The site on this GAF domain-containing protein from Roseobacteraceae poses a mixed chemical problem. Acidic loop residues sit beside exposed hydrophobic side chains, so a binder has to cover a greasy surface while leaving the neighboring carboxylates with polar partners or water. The binder here is a 118-residue nanobody, and both chains are numbered sequentially, without an antibody numbering scheme. Every structure and every verdict on binding comes from computation, not experiment.

Target sequence: MTDTTQVLAKFTNSLSAATSEEGAFDALCTLIKATVGAKLFTIMSSDTDVMVSRRAYTDDAVNYPTSGEKPIKLDRWFDQVLTRQEAFVSNTLADIDTVFPDAELIGKLGCGSVVNLPLIVGGKVIATMNILHEEGYYTPERVALIHDKLRLPAMATCAVAMLLRD

Starting nanobody: QVQLVETGGGLVQPGGSLKLSCAASGSIVTDYVMGWYRQAPGKQRELVATMSKSGRTYSEDSVKGRFTISRDNAKNTVYLQMNSLKPEDTAVYYCNAVDITRGFKEYWGQGTQVTVSS

Modelled complex:
């Protein structure tokens, strides 16, 4: 069993030492992989005031490279995650396919479950943390761990990243 | 709730300019994220520019430096100034208003045609 307190202390030290947006998200990625787990970890930075987003961080630049700003698609996922500020959780590739156009690639990467966690600063979603793993991986227990222990570190990382962003 | 009417489209030579207007009624434009979209024949509608409720703006890379979104609150009107027009800017231009409180609602104008002759 991973001692979450020790891993959070290590994360705090790493985040404090970060000098770039990428370095801050590297610290968060390490924390997530050491705790709840993820085969794929990305951050989508969002600005709903002007309706754009970008992939600000990825641990798989070949399949999911970072990007410049792109328009937000106004769909039911946008409504749930970005406007109602509710996490999206799916544990089957079939359910993922109903929402995401890249379900085939997700499956090829050995993934079939996803959590999209909205990260809120000043009452607005400024980013989503997106973690993927094998089918059935994000059980209610793992989702509870994310909400109870990992949401605050993720929010703090986003705030640090904003301060370090060019 | 809000009704949007675009005007100002037309035929223009490459390198020319046009200014589109989006007159709003039924609600005030500062209650919405206002935007301009365009749809060329055979293509999907794409975002061109947006303006936040407070007046901050975004423009797509393909039009940045050439197109400017602006707002006149007294006339309840949003504009798109289009300079250095190119044939690839040929499209129907749509005004859009988005209310993004709990859930979202979006409103569209009927569109205005811009044609840039080569």
């Amino acid at each position: 069993m991973t001692d979450t307190t020790q891993v959070l202390a290590k994360f705090t030290n790493s985040l404090s030492a970060a000098t770039s947006e990428e370095g801050a998200f590297d610290a968060l990625c390490t924390l997530i992989k050491a705790t709840v787990g993820a085969k794929l970890f990305t951050i989508m930075s969002s600005d709903t005031d002007v309706m754009v987003s970008r992939r600000a961080y990825t641990d798989d630049a070949v399949n999911y490279p970072t990007s410049g700003e792109k328009p937000i698609k106004l769909d039911r996922w946008f409504d749930q995650v970005l406007t109602r500020q509710e996490a999206f959780v799916s544990n089957t590739l079939a359910d993922i396919d109903t929402v995401f156009p890249d379900a085939e690639l997700i499956g090829k990467l050995g993934c079939g479950s996803v959590v999209n966690l909205p990260l809120i600063v000043g009452g607005k979603v400024i980013a989503t943390m997106n973690i993927l793993h094998e089918e059935g991986y994000y059980t209610p227990e793992r989702v509870a761990l994310i909400h109870d222990k990992l949401r605050l570190p993720a929010m703090a990382t986003c705030a640090v990243a904003m301060l370090l962003r060019d | 709730q809000v009704q949007l009417v675009e005007t100002g489209g037309g035929l223009v030579q490459p390198g020319g300019s046009l200014k589109l207007s989006c007159a709003a009624s039924g609600s005030i434009v500062t209650d919405y994220v206002m935007g301009w979209y365009r749809q060329a024949p055979g293509k999907q509608r794409e975002l061109v520019a947006t303006m936040s409720k407070s007046g901050r703006t975004y423009s797509e890379d393909s039009v940045k430096g050439r197109f400017t979104i602006s707002r006149d609150n007294a006339k309840n009107t949003v504009y798109l100034q289009m300079n250095s027009l190119k044939p690839e800017d040929t499209a129907v231009y749509y005004c859009n208003a988005v209310d993004i409180t709990r859930g979202f609602k979006e409103y569209w104008g009927q569109g205005t045609q811009v044609t840039v002759s080569s």

In the starting model, the binder's CDR2 lies along target D47 to V52. Its R56 forms salt bridges with D47 and D49, T50 hydrogen-bonds to the backbone of V50, S52 rests against D49, and Y58 covers V50 and V52. Binder V33, in CDR1, also meets D49, while framework residues L47 and E60 lean on target P71. From CDR3, I100 touches target M51, and F104 lies against L74, F78 and D79. Each round alters the best design so far and is judged against it.

The F104->M form of the binder is predicted to grip the target far less tightly. The CDR3 phenylalanine lay against target L74, F78 and D79, and with methionine there is no reliable pose to inspect. I infer that the starting interface leans heavily on this hydrophobic contact, and that a more flexible side chain cannot hold it in this setting.

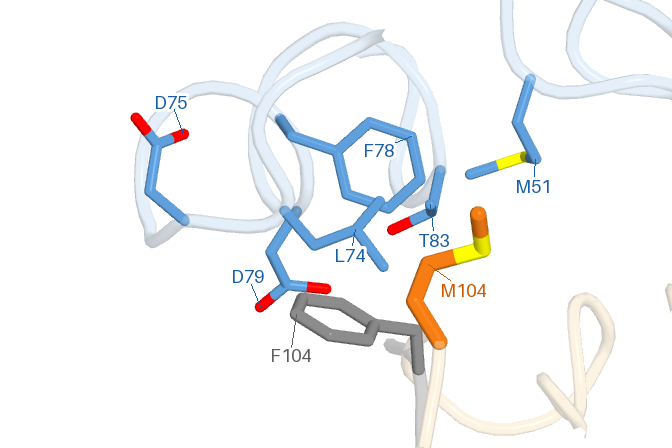
F104->M laid onto the earlier pose near target L74, F78 and D79, with the old side chain gray, the new one orange and target residues blue. Dashes in these pictures mark polar contacts in a single prediction; the text goes by what most predictions agree on, which may be fewer bonds.

The way I read the model, G103->F is a loss for binding. This CDR3 glycine only grazes target D79, T83 and R84, whereas phenylalanine settles against T83. The added contact does not pay, perhaps because the loop needs the backbone freedom of glycine.

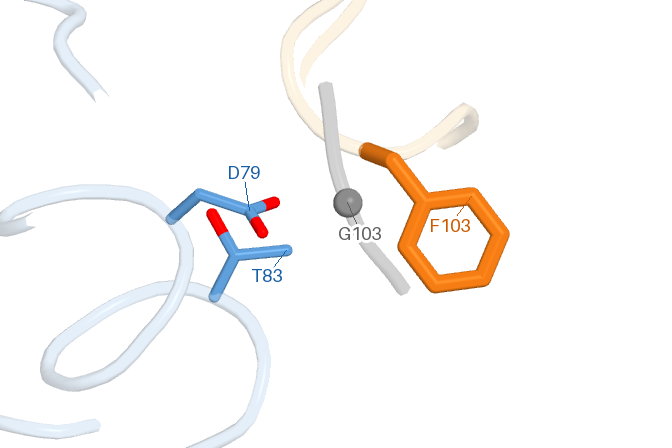
G103->F beside target D79 and T83.

The modeled complex suggests that T50->F greatly loosens binding. The CDR2 threonine both touches target V50 and hydrogen-bonds to its backbone, and the variant finds no dependable placement. Phenylalanine has no hydroxyl and is probably too bulky for so close an approach.

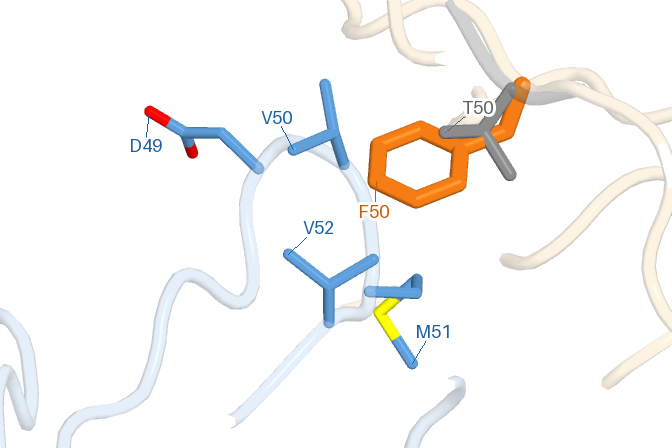
T50->F laid onto the earlier pose, with target D49, V50, M51 and V52.

In this binder, T57->D/I100->V reduces predicted binding. In CDR2, threonine brushes target V50 and aspartate makes no lasting contact; in CDR3, valine only skims T48 and M51, where isoleucine sat against M51. Binder T50 also loses its packing on V50, and F104 on L74. A shorter side chain or an extra negative charge near an acidic loop could each be responsible.

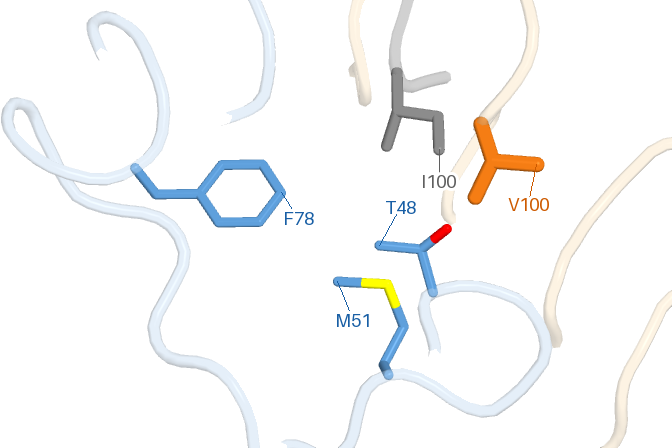
I100->V with target T48, M51 and F78.

The binder bearing S52->K underperforms the best design so far in the prediction. The CDR2 serine rests against target D49, but lysine appears in a different pose, forming a salt bridge with target D97 and hydrogen bonds to the backbone of target D97 and F100. Presumably the long side chain fits poorly in the original position, despite the attractive charge nearby.

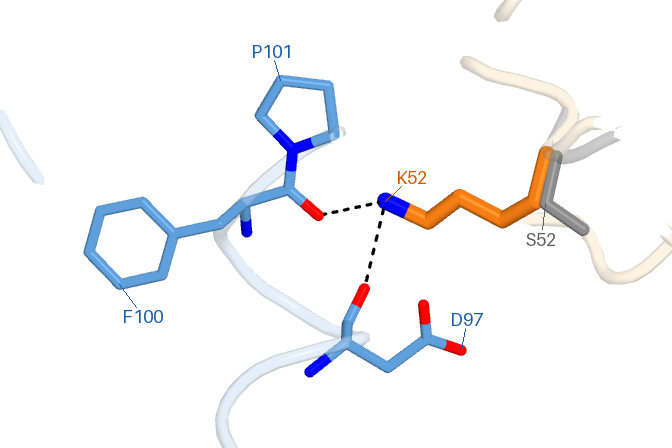
S52->K with target D97, F100 and P101, the old binder laid onto the new pose.

With R102->G, binding rises, according to the model. Neither residue makes a steady target contact from this CDR3 position, and binder T50 even loses its packing on target V50, so the contacts do not explain the gain. The replacement is carried forward.

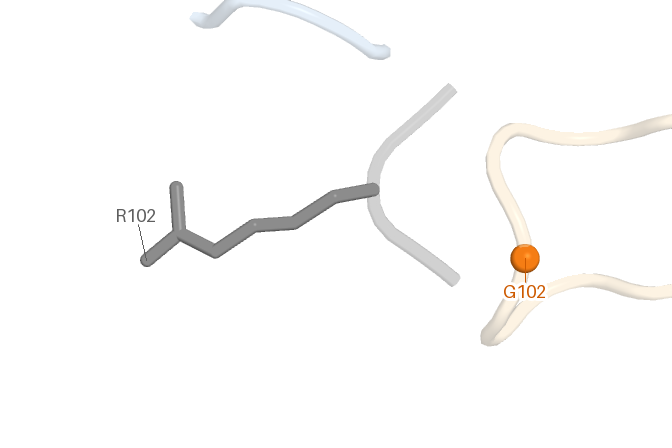
R102->G, the old binder laid onto the new pose, with no target residue close enough to draw.

The I28->T form is predicted to hold the target about as tightly. Neither side chain engages the target from this part of CDR1, which fits the indifference to polarity. Isoleucine stays.

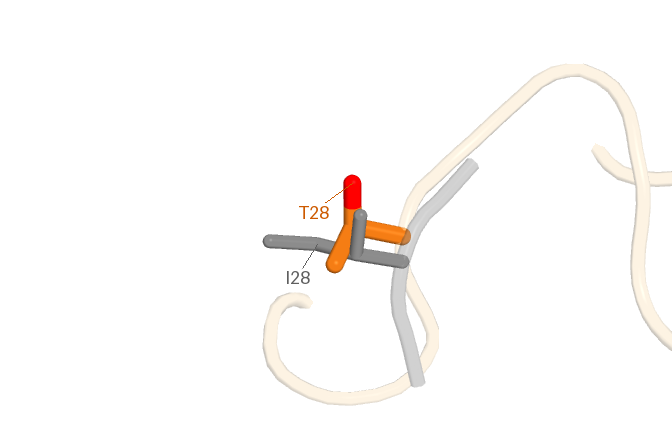
I28->T, with no target residue near enough to show.

As I see the prediction, I100->N is a gain for binding. In the current design the CDR3 isoleucine only skims target T48, D49 and M51. Asparagine hydrogen-bonds to the backbone of T48 and to D49, and binder V98 now packs against M51. An amide seems better suited to this polar loop than a hydrocarbon, which can satisfy none of its hydrogen-bonding groups. N100 joins G102 in the best design so far.

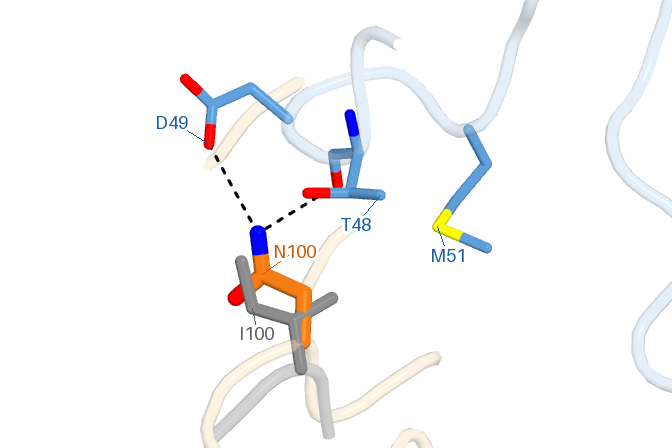
I100->N with target T48, D49 and M51.

The modeled complex suggests that G102->N/F104->M leaves binding essentially unchanged. Asparagine loses glycine's faint touch on target T83, while methionine keeps phenylalanine's contacts with T48, M51, F78 and T83 but not L74. Binder Y37 picks up L74, Y58 gains P71 and N100 packs against T48; V33 loses V50 and M51, and Y58 loses a hydrogen bond to the E69 backbone. The methionine that was so costly earlier is tolerated here, so its effect appears to depend on the rest of CDR3. The pair is not kept.

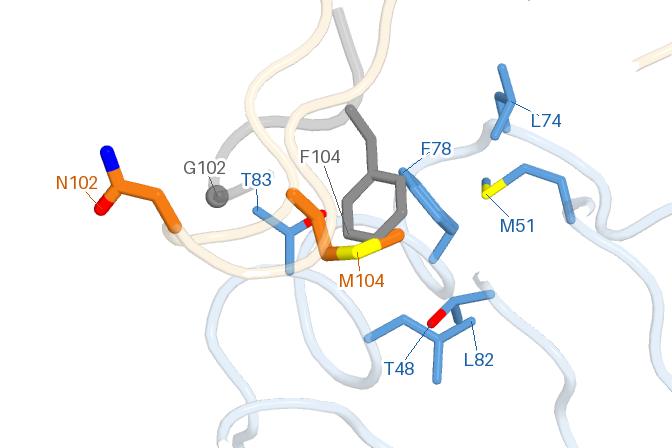
G102->N/F104->M with target T48, M51, L74, F78, L82 and T83.

G103->V reduces the computed binding. Valine presses on target T83, which glycine hardly reaches, but binder N100 loses its hydrogen bond to D49 and F104 loses its own contact with T83. A side chain here may shift the loop and disturb more useful neighbors.

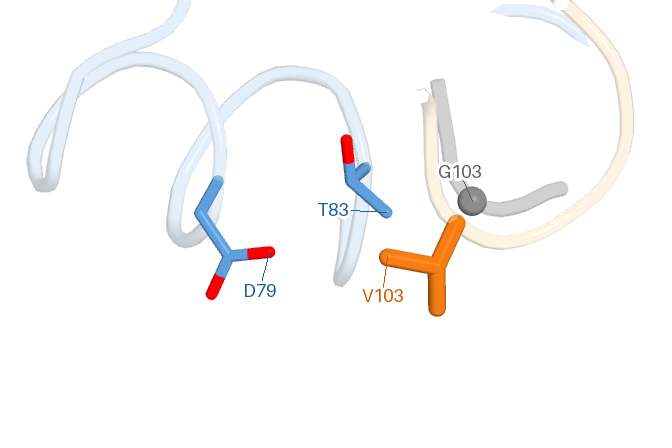
G103->V beside target D79 and T83.

The binder bearing G102->R is predicted to perform like the best design so far. Arginine makes no lasting contact where glycine grazed target T83, and binder Y58 loses its packing on V50. This reverses an earlier gain at no clear cost, so glycine's advantage may depend on context, now that N100 is present. G102 stays.

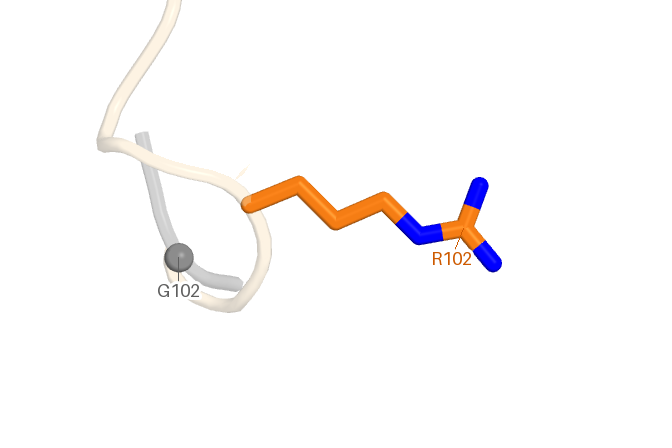
G102->R, with no target residue within drawing range.

With N100->W/G103->A, modeled binding drops sharply. No trustworthy pose remains to replace the one in which N100 bonded to target T48 and D49 and G103 lay near T83. I suspect the bulky indole in place of the amide, though the alanine may contribute too.

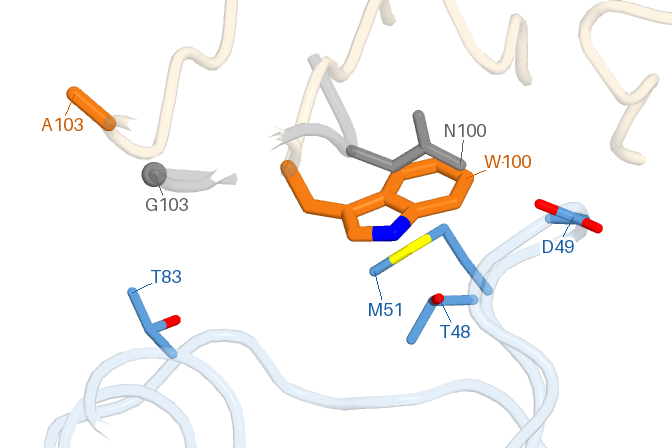
N100->W/G103->A laid onto the earlier pose, with target T48, D49, M51 and T83.

The G103->P form is expected to grip the target less tightly. Proline touches target T83 as lightly as glycine does, yet the hydrogen bond from binder N100 to D49 disappears. Since proline restricts the backbone, this again points to loop shape.

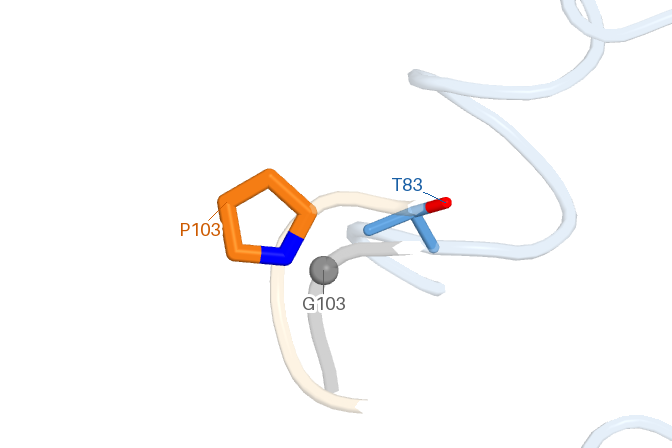
G103->P beside target T83.

To my eye, the model makes V33->R a heavy loss for binding. The CDR1 valine nestles against target D49, V50 and M51, and the arginine variant has no convincing pose. A salt bridge to D49 might look available, but the space is probably too tight and too hydrophobic for a long, charged side chain.

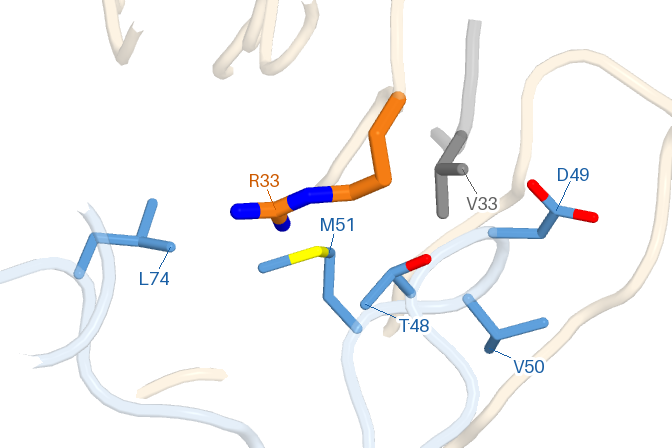
V33->R with target T48, D49, V50, M51 and L74.

The modeled complex suggests that N100->L weakens binding severely. Leucine gives up the hydrogen bonds to target T48 and D49 and lies against F78 instead. Binder V98 loses M51, and F104 loses T48 and M51. Leucine is close to asparagine in size, so I infer that the amide's polarity holds CDR3 against this loop.

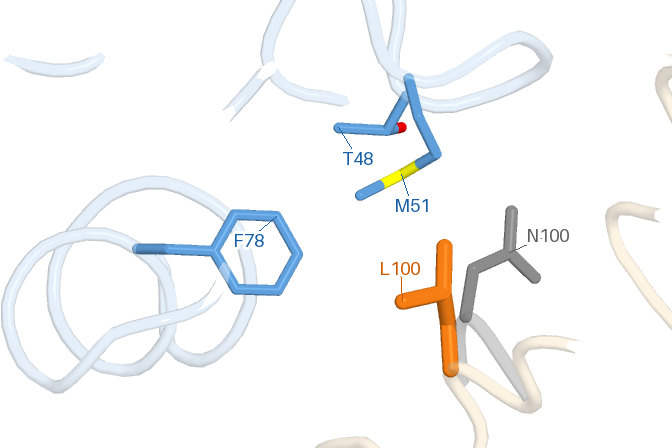
N100->L with target T48, M51 and F78, the old binder laid onto the new pose.

In this binder, G103->Y lowers predicted binding. For all its size, tyrosine adds only a glancing contact with target D79 to glycine's with T83, and binder N100 again loses its bond to D49. Aromatic, branched and cyclic replacements have all fared worse here, consistent with a need for glycine's flexibility or lack of bulk.

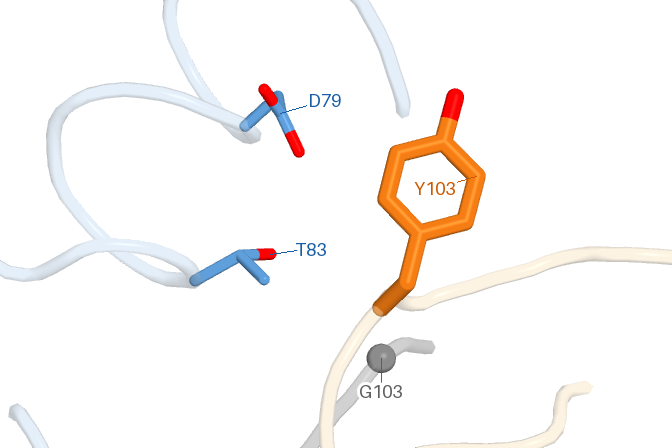
G103->Y beside target D79 and T83.

The binder bearing E106->Q roughly matches the best design so far in the calculation. Both CDR3 side chains lie against target L74, and binder E60 gains a contact with P71. The charge at 106 seems to matter little, and the replacement is not kept.

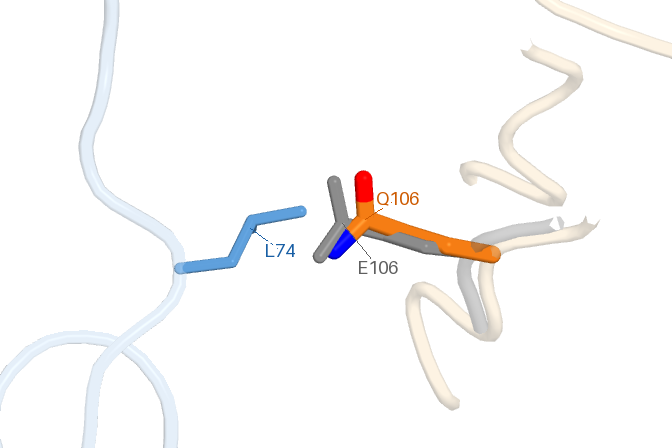
E106->Q beside target L74.

With F104->L/E106->L, predicted binding rises. L104 keeps target T48, M51 and F78, trades L74 for L82, and forms a backbone-to-backbone hydrogen bond with T83 in place of packing against it. L106 covers F78 as well as the L74 that glutamate touched. Framework Y37 and W108 close in on L74 and Y58 gains P71, although V33 loses V50 and M51, and R56 its salt bridge to D49. The leucines plausibly share the hydrophobic patch better than a ring and a carboxylate did, but neither can be credited alone. Both are kept.

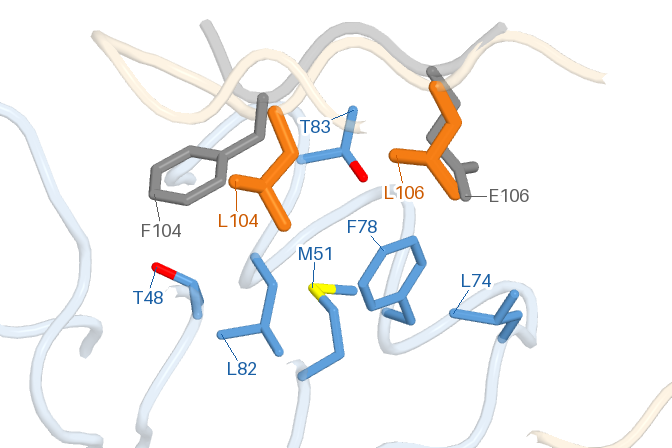
F104->L/E106->L with target T48, M51, L74, F78, L82 and T83, the old binder laid onto the new pose.

The best design overall carries I100->N/R102->G/F104->L/E106->L, all in CDR3. It is predicted to bind far better than the starting nanobody, with a confidently modeled interface in which the backbone of G102 also hydrogen-bonds to target Q85.

Final nanobody: QVQLVETGGGLVQPGGSLKLSCAASGSIVTDYVMGWYRQAPGKQRELVATMSKSGRTYSEDSVKGRFTISRDNAKNTVYLQMNSLKPEDTAVYYCNAVDNTGGLKLYWGQGTQVTVSS

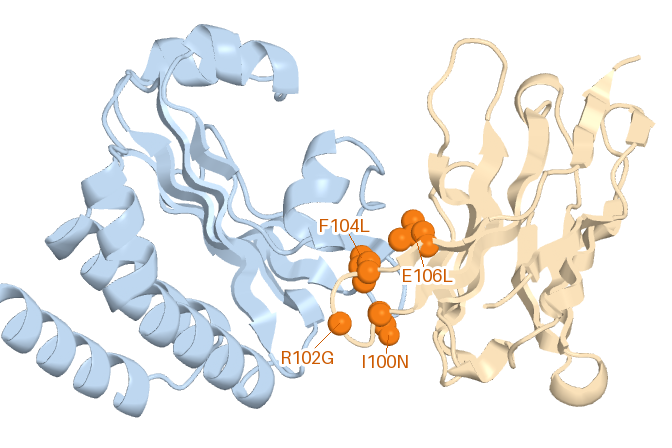
The whole final complex, with the target pale blue, the binder pale orange and the side chains that differ from the start as orange spheres.

Against the target's acidic loop, the predictions favor compact side chains and well-placed hydrogen bonds. That means asparagine at binder position 100 for T48 and D49, threonine at 50 for the V50 backbone, and small residues at 33 and 52, with R56 pairing with D47 and Y58 covering V50, V52 and P71. Against the hydrophobic surface of M51, L74, F78 and L82, they favor leucines together at binder positions 104 and 106, supported by V98, Y37 and W108. Position 103 does best as glycine, while 28 and, once N100 is present, 102 look more forgiving. The things to avoid are a hydrophobic side chain at 100, an aromatic ring at 50, long positive side chains at 33 or 52 despite the nearby aspartates, and bulk or rigidity at 103.